# Side-chain replacements in a minibinder against a DUF6968 domain-containing protein

The starting design was an 89-residue helical minibinder that rested its first and third helices against a DUF6968 domain-containing protein from Gammaproteobacteria.

Target sequence: MMPKIEEVRDIIATRELVYISSSGEREKATIEIGKPYQIENEAYVCPYRVGSLSYEHIYGSVGIDSFQALELSLKTMEAELIYWVRKKGGSFEFLGEPGTGLEKNA

Starting design: MKKIVKVLIRIVAQQVDKVIDLISEKNTDKRLKKLLKEVKKLVKKLKKEAKEYEGGDGSDSKEVKALYKVFQLQLETIIYILEMFLDAA

Predicted starting complex, target first:
């Protein structure tokens, strides 16, 4: 059973990115990590949001404890940013450099 | 019991890494479909193994079932990501 998450209420970390569209338009994008919380079966969910004024995905990875949920959510968040680029085109910059800073070799 | 949890943690981490690698490359749809089938097989295997504990009344059986359910949910998240990418193609 996949949890349905409508919003990230207790934000514990954020990062601001610049999303550059395929036409060269620049807009602020934000990634947010929320406080892991317990659900049934002793599982933890670490909610997250990736979005801008024109895009939004909210989800969360499940873990056996809050650490694993957080660890997995950082990775699934990276996947969500890759999906954003695949679906909409464009690219991200973080601190003026290409990428999001979440990449494995960053 | 602690060994199986560590094995399952490593398996999930390996699948997530495979997904990240594949979605970062171009023209990987065949490999994404293959990985999707493999992860679905893992979910079926975990469900079968969890059933071995459903009839048990031992002190640890509820804990083990809960752990298997968590790993099933983690693999279902991986399936969600894979299907999302395959639908966008």
């Amino acid at each position: 059973m996949m949890p349905k998450i409508e919003e990230v209420r207790d934000i514990i970390a954020t990062r601001e990115l610049v999303y550059i569209s395929s036409s060269g338009e620049r807009e602020k994008a934000t990634i947010e990590i929320g406080k892991p919380y317990q659900i049934e079966n002793e599982a933890y969910v670490c909610p997250y949001r990736v979005g801008s004024l024109s895009y939004e995905h909210i989800y969360g990875s499940v873990g056996i404890d809050s650490f694993q949920a957080l660890e997995l959510s950082l990775k699934t968040m990276e996947a969500e940013l890759i999906y954003w680029v695949r679906k909409k085109g464009g690219s991200f910059e973080f601190l003026g450099e290409p990428g999001t800073g979440l990449e494995k070799n960053a | 019991m602690k060994k199986i949890v560590k094995v399952l943690i490593r398996i999930v981490a390996q699948q997530v890494d495979k997904v990240i690698d594949l979605i970062s490359e171009k023209n990987t749809d065949k490999r994404l479909k293959k990985l999707l089938k493999e992860v679905k097989k893992l979910v079926k295997k975990l469900k079968k193994e969890a059933k071995e504990y459903e009839g048990g009344d031992g002190s640890d059986s509820k804990e083990v079932k809960a752990l298997y359910k968590v790993f099933q949910l983690q693999l279902e998240t991986i399936i969600y990501i894979l299907e999302m990418f395959l639908d966008a193609a």

The binder's third helix ran from target Val62 and Ile64 to a helical surface formed by target Ala79, Ile82 and Tyr83. Its first helix added nonpolar contacts, along with salt bridges to target Lys75 and Lys104. All structures and effects described here were predicted computationally, and none was tested by experiment.

## 1. L73Q and F85L

Binder Leu73 lay against target Met1 and Val62, and binder Phe85 against target Ile82, Tyr83 and Arg86. Replacing both was predicted to impair binding severely. Of those target residues, Gln73 kept only Val62, while Leu85 kept Ile82 and added Ala79. Reduced nonpolar coverage probably mattered, though neither replacement was isolated.

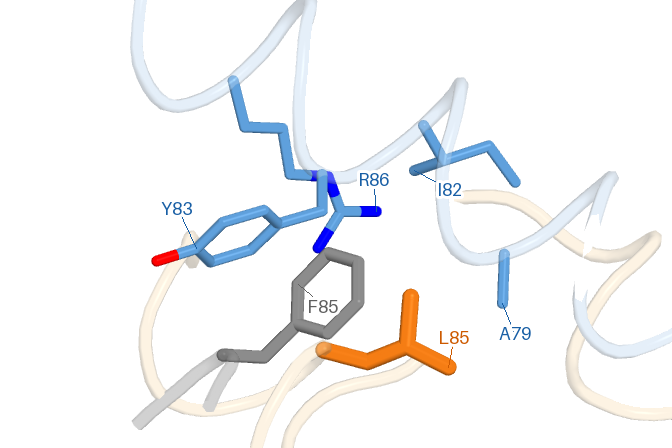
F85L is shown near target Ala79, Ile82, Tyr83 and Arg86, with the old side chain gray, the new one orange and target residues blue. Only one of the repeated predictions is pictured each time, with dashes for its possible hydrogen bonds; the text goes by what most predictions agree on, which may be fewer bonds.

## 2. K69Q and F85L

This step paired F85L with replacement of binder Lys69, which grazed target Met1 and Asn41. The variant greatly underperformed the starting design in silico. Gln69 only brushed target Asn41, and Leu85 scarcely reached target Ile82 and Arg86. Both leucine variants lost this position's contact with target Tyr83, suggesting, without proving, a shared cause.

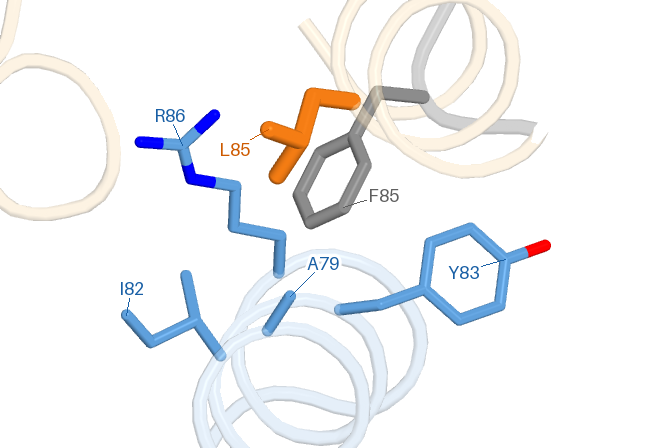
F85L is shown with target Ala79, Ile82, Tyr83 and Arg86.

## 3. I20N

Binder Ile20, in the first helix, rested on target Ala79. The predicted effect of asparagine there was negative. Asn20 merely skimmed target Lys75, and the third helix lost some packing. A short polar side chain was probably a poor partner for the target alanine's methyl group.

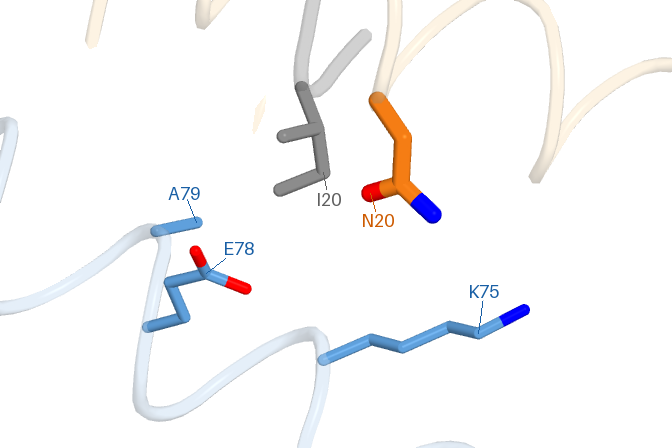
I20N appears beside target Lys75, Glu78 and Ala79.

## 4. I23D and E25W

Binder Ile23 covered target Ala79 and Ile82, while Glu25, in the following binder loop, grazed target Arg86. Together, the replacements were expected to hurt considerably. Asp23 only brushed target Lys104, and Trp25 found no lasting partner. A carboxylate likely suited the nonpolar patch poorly, although the tryptophan may have contributed.

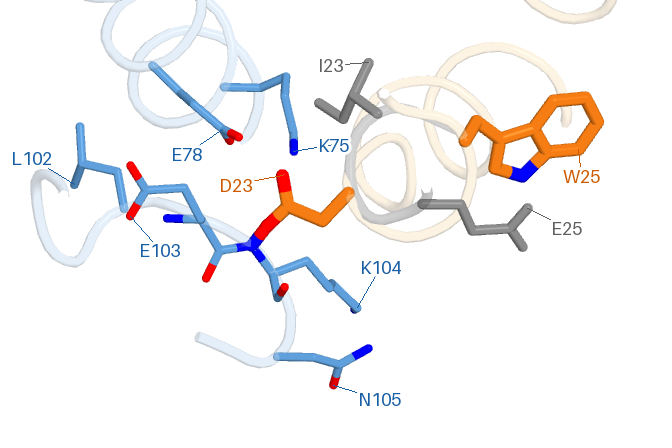
I23D and E25W are shown with target Lys75, Glu78 and Lys104, the old binder overlaid on the new pose.

## 5. I9W and E76D

Binder Ile9 sat against target Ile64, and binder Glu76 lightly touched target Met1 and Met2. The pair of replacements was predicted to diminish binding. Trp9 contacted target Ile64 and Gln68, while the shorter Asp76 grazed only target Met1. The indole's wider reach brought no net benefit, and the contacts left the decline unexplained.

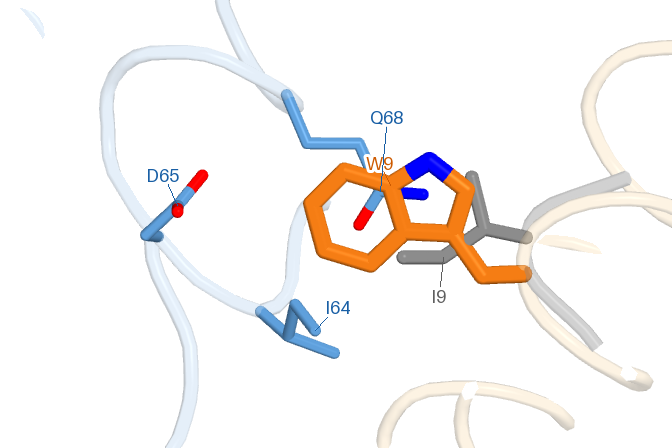
I9W is shown near target Ile64, Asp65 and Gln68.

## 6. A66N and D87E

In the binder's third helix, Ala66 scarcely reached target Asn41, and Asp87 had no stable target contact. The variant outperformed the starting design in silico and became the best design so far. Asn66 settled against target Asn41 and hydrogen-bonded to it, while Glu87 remained unengaged. An amide suited to this polar loop was a plausible explanation, but the replacements were not tried separately.

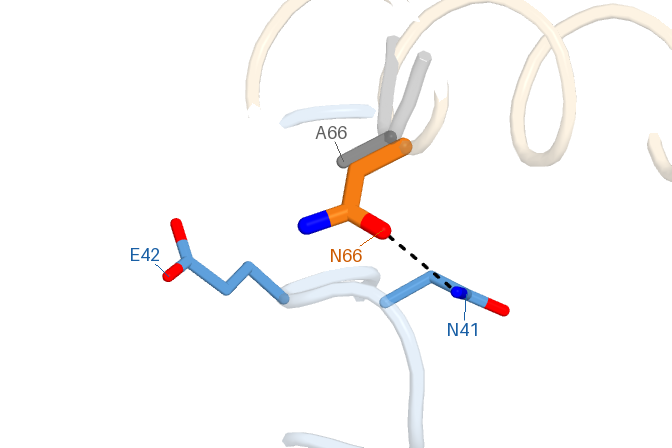
A66N appears beside target Asn41 and Glu42.

## 7. Y80F

Binder Tyr80 leaned on target Tyr59. Removing its hydroxyl was predicted to improve binding, and Y80F was carried forward with A66N and D87E. Phe80 only grazed target Met2, which binder Thr77 now contacted. A ring without a hydroxyl may have been easier to bury, though these sparse contacts did not establish why it helped.

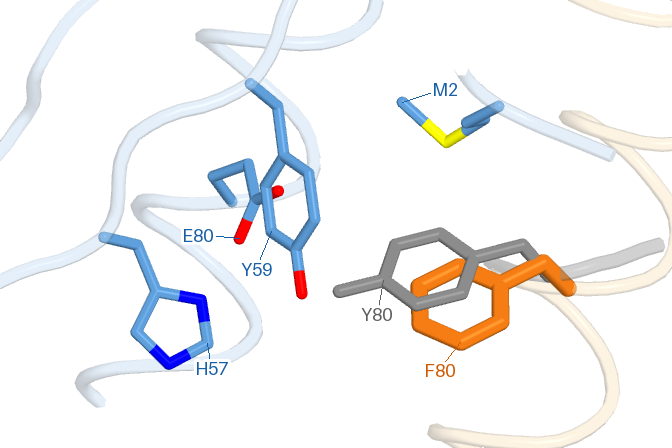
Y80F is shown among target Met2, His57, Tyr59 and Glu80.

## 8. S24R and K26D

Binder Ser24 brushed target Ile82, and binder Lys26, in a loop, had no persistent partner. Predicted binding was essentially unchanged by the replacements, and neither was kept. Arg24 formed a salt bridge with target Glu78 and lay along target Ile82, while Asp26 stayed free. Losses elsewhere, including binder Ile20's contact with target Ala79, may have offset these gains.

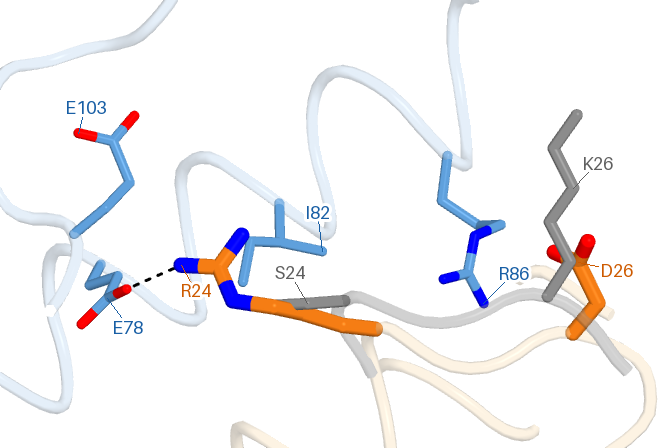
S24R and K26D appear with target Glu78, Ile82, Arg86 and Glu103.

## 9. I20M

In the best design so far, Ile20 contacted target Glu78 and Ala79. Methionine in its place underperformed in silico. Met20 reached the same residues, so its partners did not explain the difference. Taken with I20N, this suggested a preference for isoleucine's branched, less flexible shape as well as its nonpolar character.

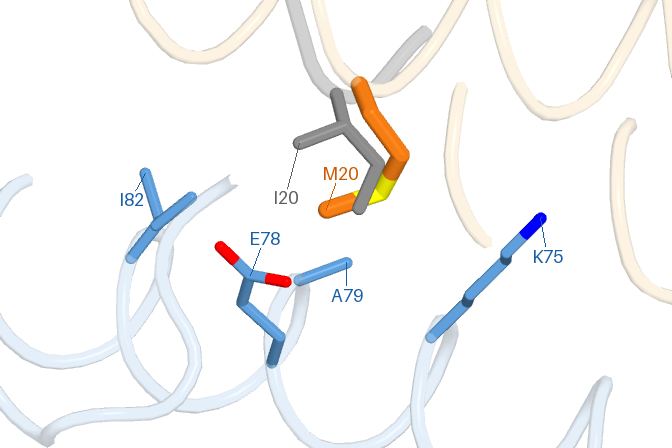
I20M is shown near target Lys75, Glu78, Ala79 and Ile82.

## 10. I11V

Binder Ile11, in the first helix, made no sustained contact with the target. The predicted effect of valine was neutral, and isoleucine stayed. Val11 was equally unengaged, consistent with tolerance of a small change outside the interface.

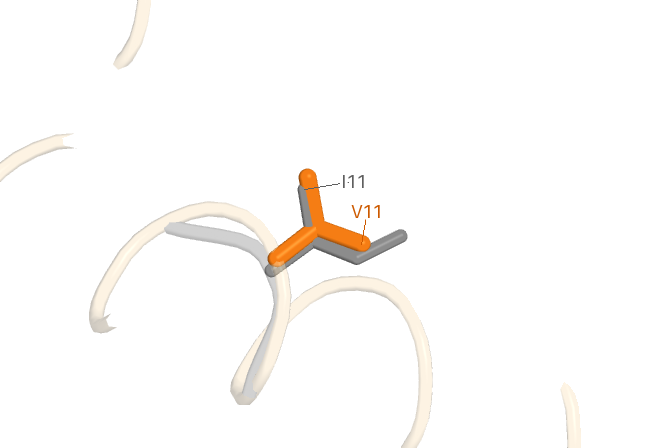
I11V is shown with no target residue close enough to draw.

## 11. F80M and I81L

Binder Phe80 skimmed target Met2, and binder Ile81 rested on target Thr76. The variant roughly matched the best design so far in silico and was not adopted. Met80 met target Tyr59, and Leu81 shifted to target Ala79. One set of nonpolar contacts apparently substituted for another.

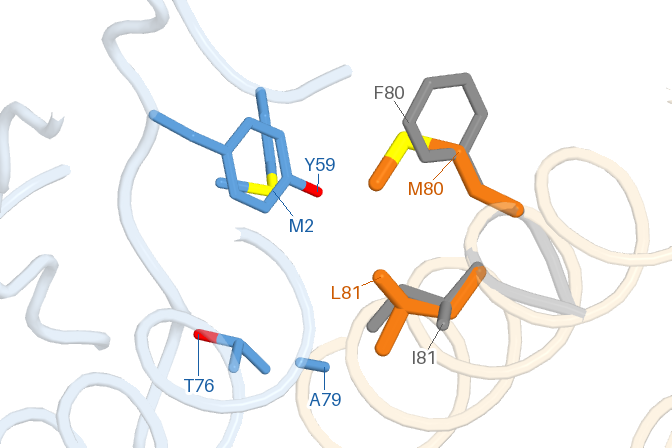
F80M and I81L appear with target Met2, Tyr59, Thr76 and Ala79.

## 12. V5M and E25K

Binder Val5 and Glu25 made only glancing contact with target Ile64 and Arg86, respectively. Their replacement was predicted to diminish binding sharply. Neither Met5 nor Lys25 held a target contact. As in step 4, a negative charge near target Arg86 was removed, which may have cost electrostatic attraction, but each variant carried another replacement too.

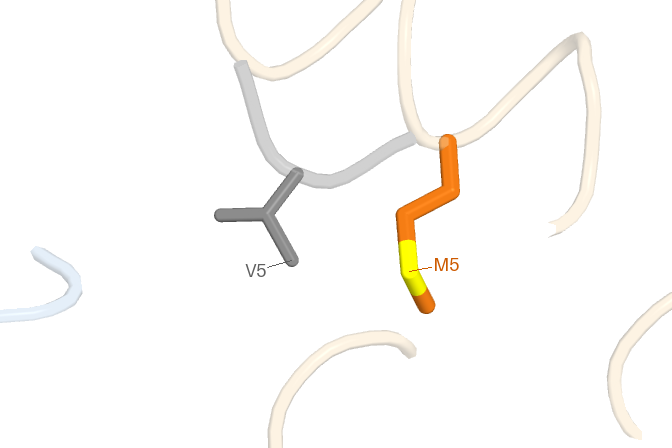
V5M is shown with the old binder overlaid on the new pose and no target residue near enough to draw.

## 13. Q74N and F85Q

Binder Gln74 hydrogen-bonded to target Gln68 and the backbone of target Val62, and touched target Leu72. Binder Phe85 covered target Ile82, Tyr83 and Arg86. The two replacements were predicted to boost binding, and both joined the best design so far.

The shorter Asn74 retained only the backbone bond. Gln85 stayed against target Tyr83 and hydrogen-bonded to the backbone of target Ala79, while the binder's first helix gained contacts with target Gln68, Glu71 and Lys75. Unlike leucine, glutamine preserved the tyrosine contact and added a polar anchor, which may explain the contrast, although its effect could not be separated from that of Q74N.

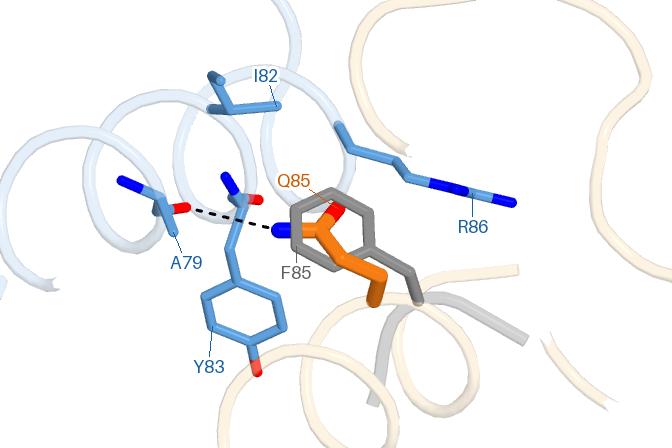
F85Q is shown with target Ala79, Ile82, Tyr83 and Arg86.

## 14. A88L

Binder Ala88, at the end of the third helix, nestled against target Tyr83, Arg86 and Lys87. Leucine was expected neither to help nor to hurt and was not retained. Leu88 had no stable target contact, suggesting that this terminal packing contributed little.

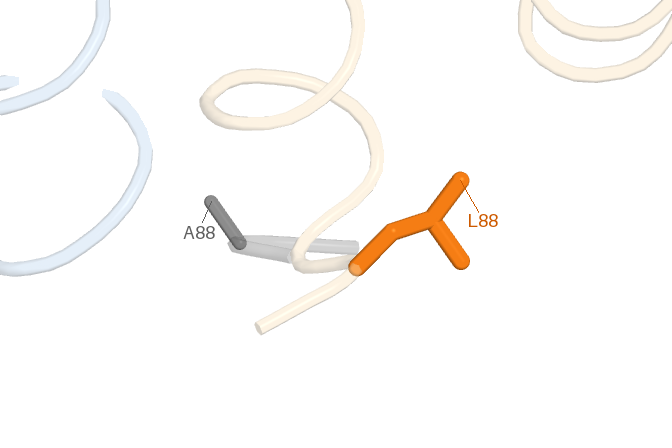
A88L is shown with the old binder overlaid on the new pose and no target residue within drawing range.

## 15. V70A and A89G

Binder Val70 lay against target Ala43 and Ile64, and the binder's terminal Ala89 grazed target Arg86. Trimming both had a strongly negative predicted effect. Ala70 reached only target Ala43, Gly89 had no lasting contact, and first-helix contacts were lost. Alanine was probably too small to cover target Ile64, though the flexible glycine may also have mattered.

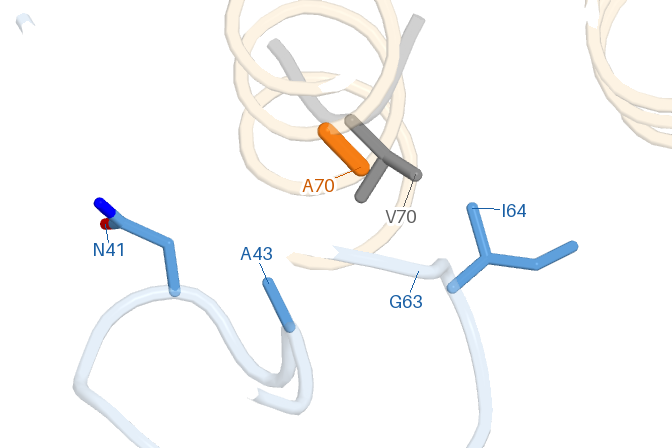
V70A appears near target Asn41, Ala43, Gly63 and Ile64.

## 16. K69H and L73T

Binder Lys69 rested on target Asn41, and binder Leu73 on target Met2 and Val62. This step was predicted to impair binding. His69 and Thr73 kept those partners, and the histidine added target Met1, but binder Asn66 lost its hydrogen bond to target Asn41. That loss, or threonine's lower helix propensity, could have been responsible.

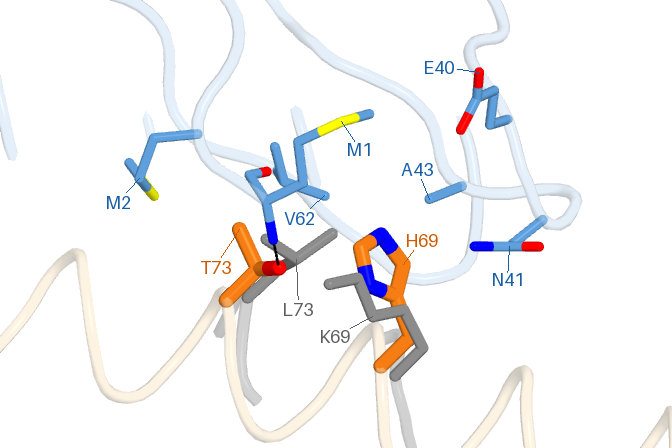
K69H and L73T are shown with target Met1, Met2, Asn41 and Val62.

## 17. I4L

Binder Ile4, early in the first helix, had no persistent target contact. With leucine there, the design underperformed by a wide margin in silico. Leu4 was likewise unengaged, so the contacts offered no explanation.

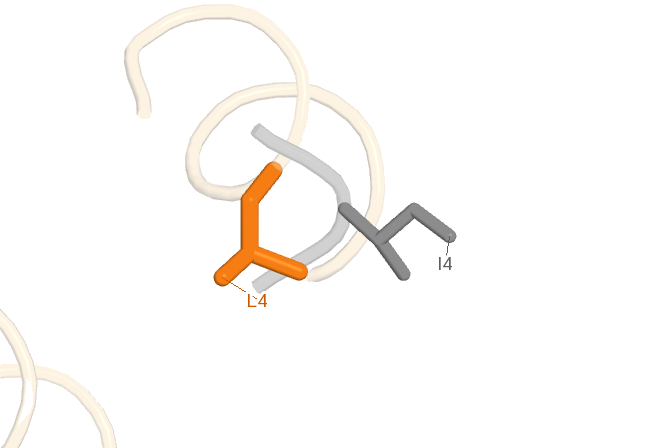
I4L is shown with the old binder overlaid on the new pose and no target residue close enough to draw.

## The final design and what the target favored

The best design overall came from step 13 and carried A66N, Q74N, Y80F, F85Q and D87E. It far outperformed the starting design in silico, and its interface was predicted with confidence.

Final sequence: MKKIVKVLIRIVAQQVDKVIDLISEKNTDKRLKKLLKEVKKLVKKLKKEAKEYEGGDGSDSKEVKNLYKVFQLNLETIIFILEMQLEAA

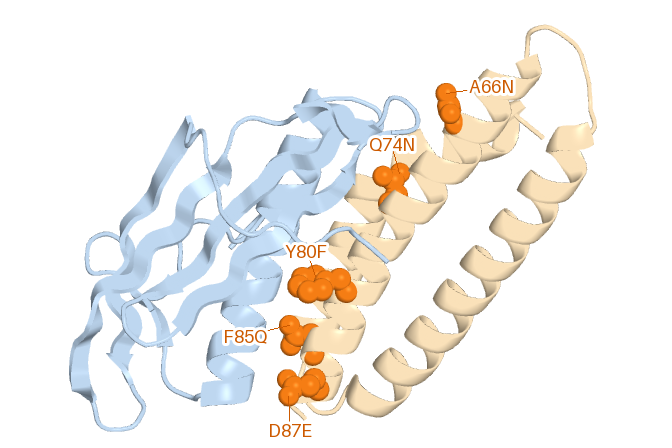
The final complex is shown with the target pale blue, the binder pale orange and side chains that differ from the start as orange spheres.

The predictions favored branched nonpolar side chains at binder positions 20, 23 and 70. In the final model, Ile20 and Ile23 lined the target helix from Lys75 to Ile82, and Val70 covered target Ala43 and Ile64. Binder Leu73, Phe80, Ile81 and Met84 extended this nonpolar face, with the phenylalanine now against target His57, Tyr59, Thr76 and Glu80. Binder positions 80 and 81 also tolerated a methionine and leucine pair.

Around that face, the predictions favored amides able to form hydrogen bonds: binder Asn66 to target Asn41, and binder Asn74 and Gln85 to the target backbone at Val62 and Ala79. Binder Asp17 and Asp29 paired with target Lys75 and Arg86, and binder Glu87 hydrogen-bonded to target Tyr83.

Within the binder, the predictions argued against asparagine or methionine at position 20 and leucine at 4. Less certainly, because these came in paired replacements, they disfavored aspartate at 23, loss of Glu25, alanine at 70, polar side chains at 73 and leucine at 85.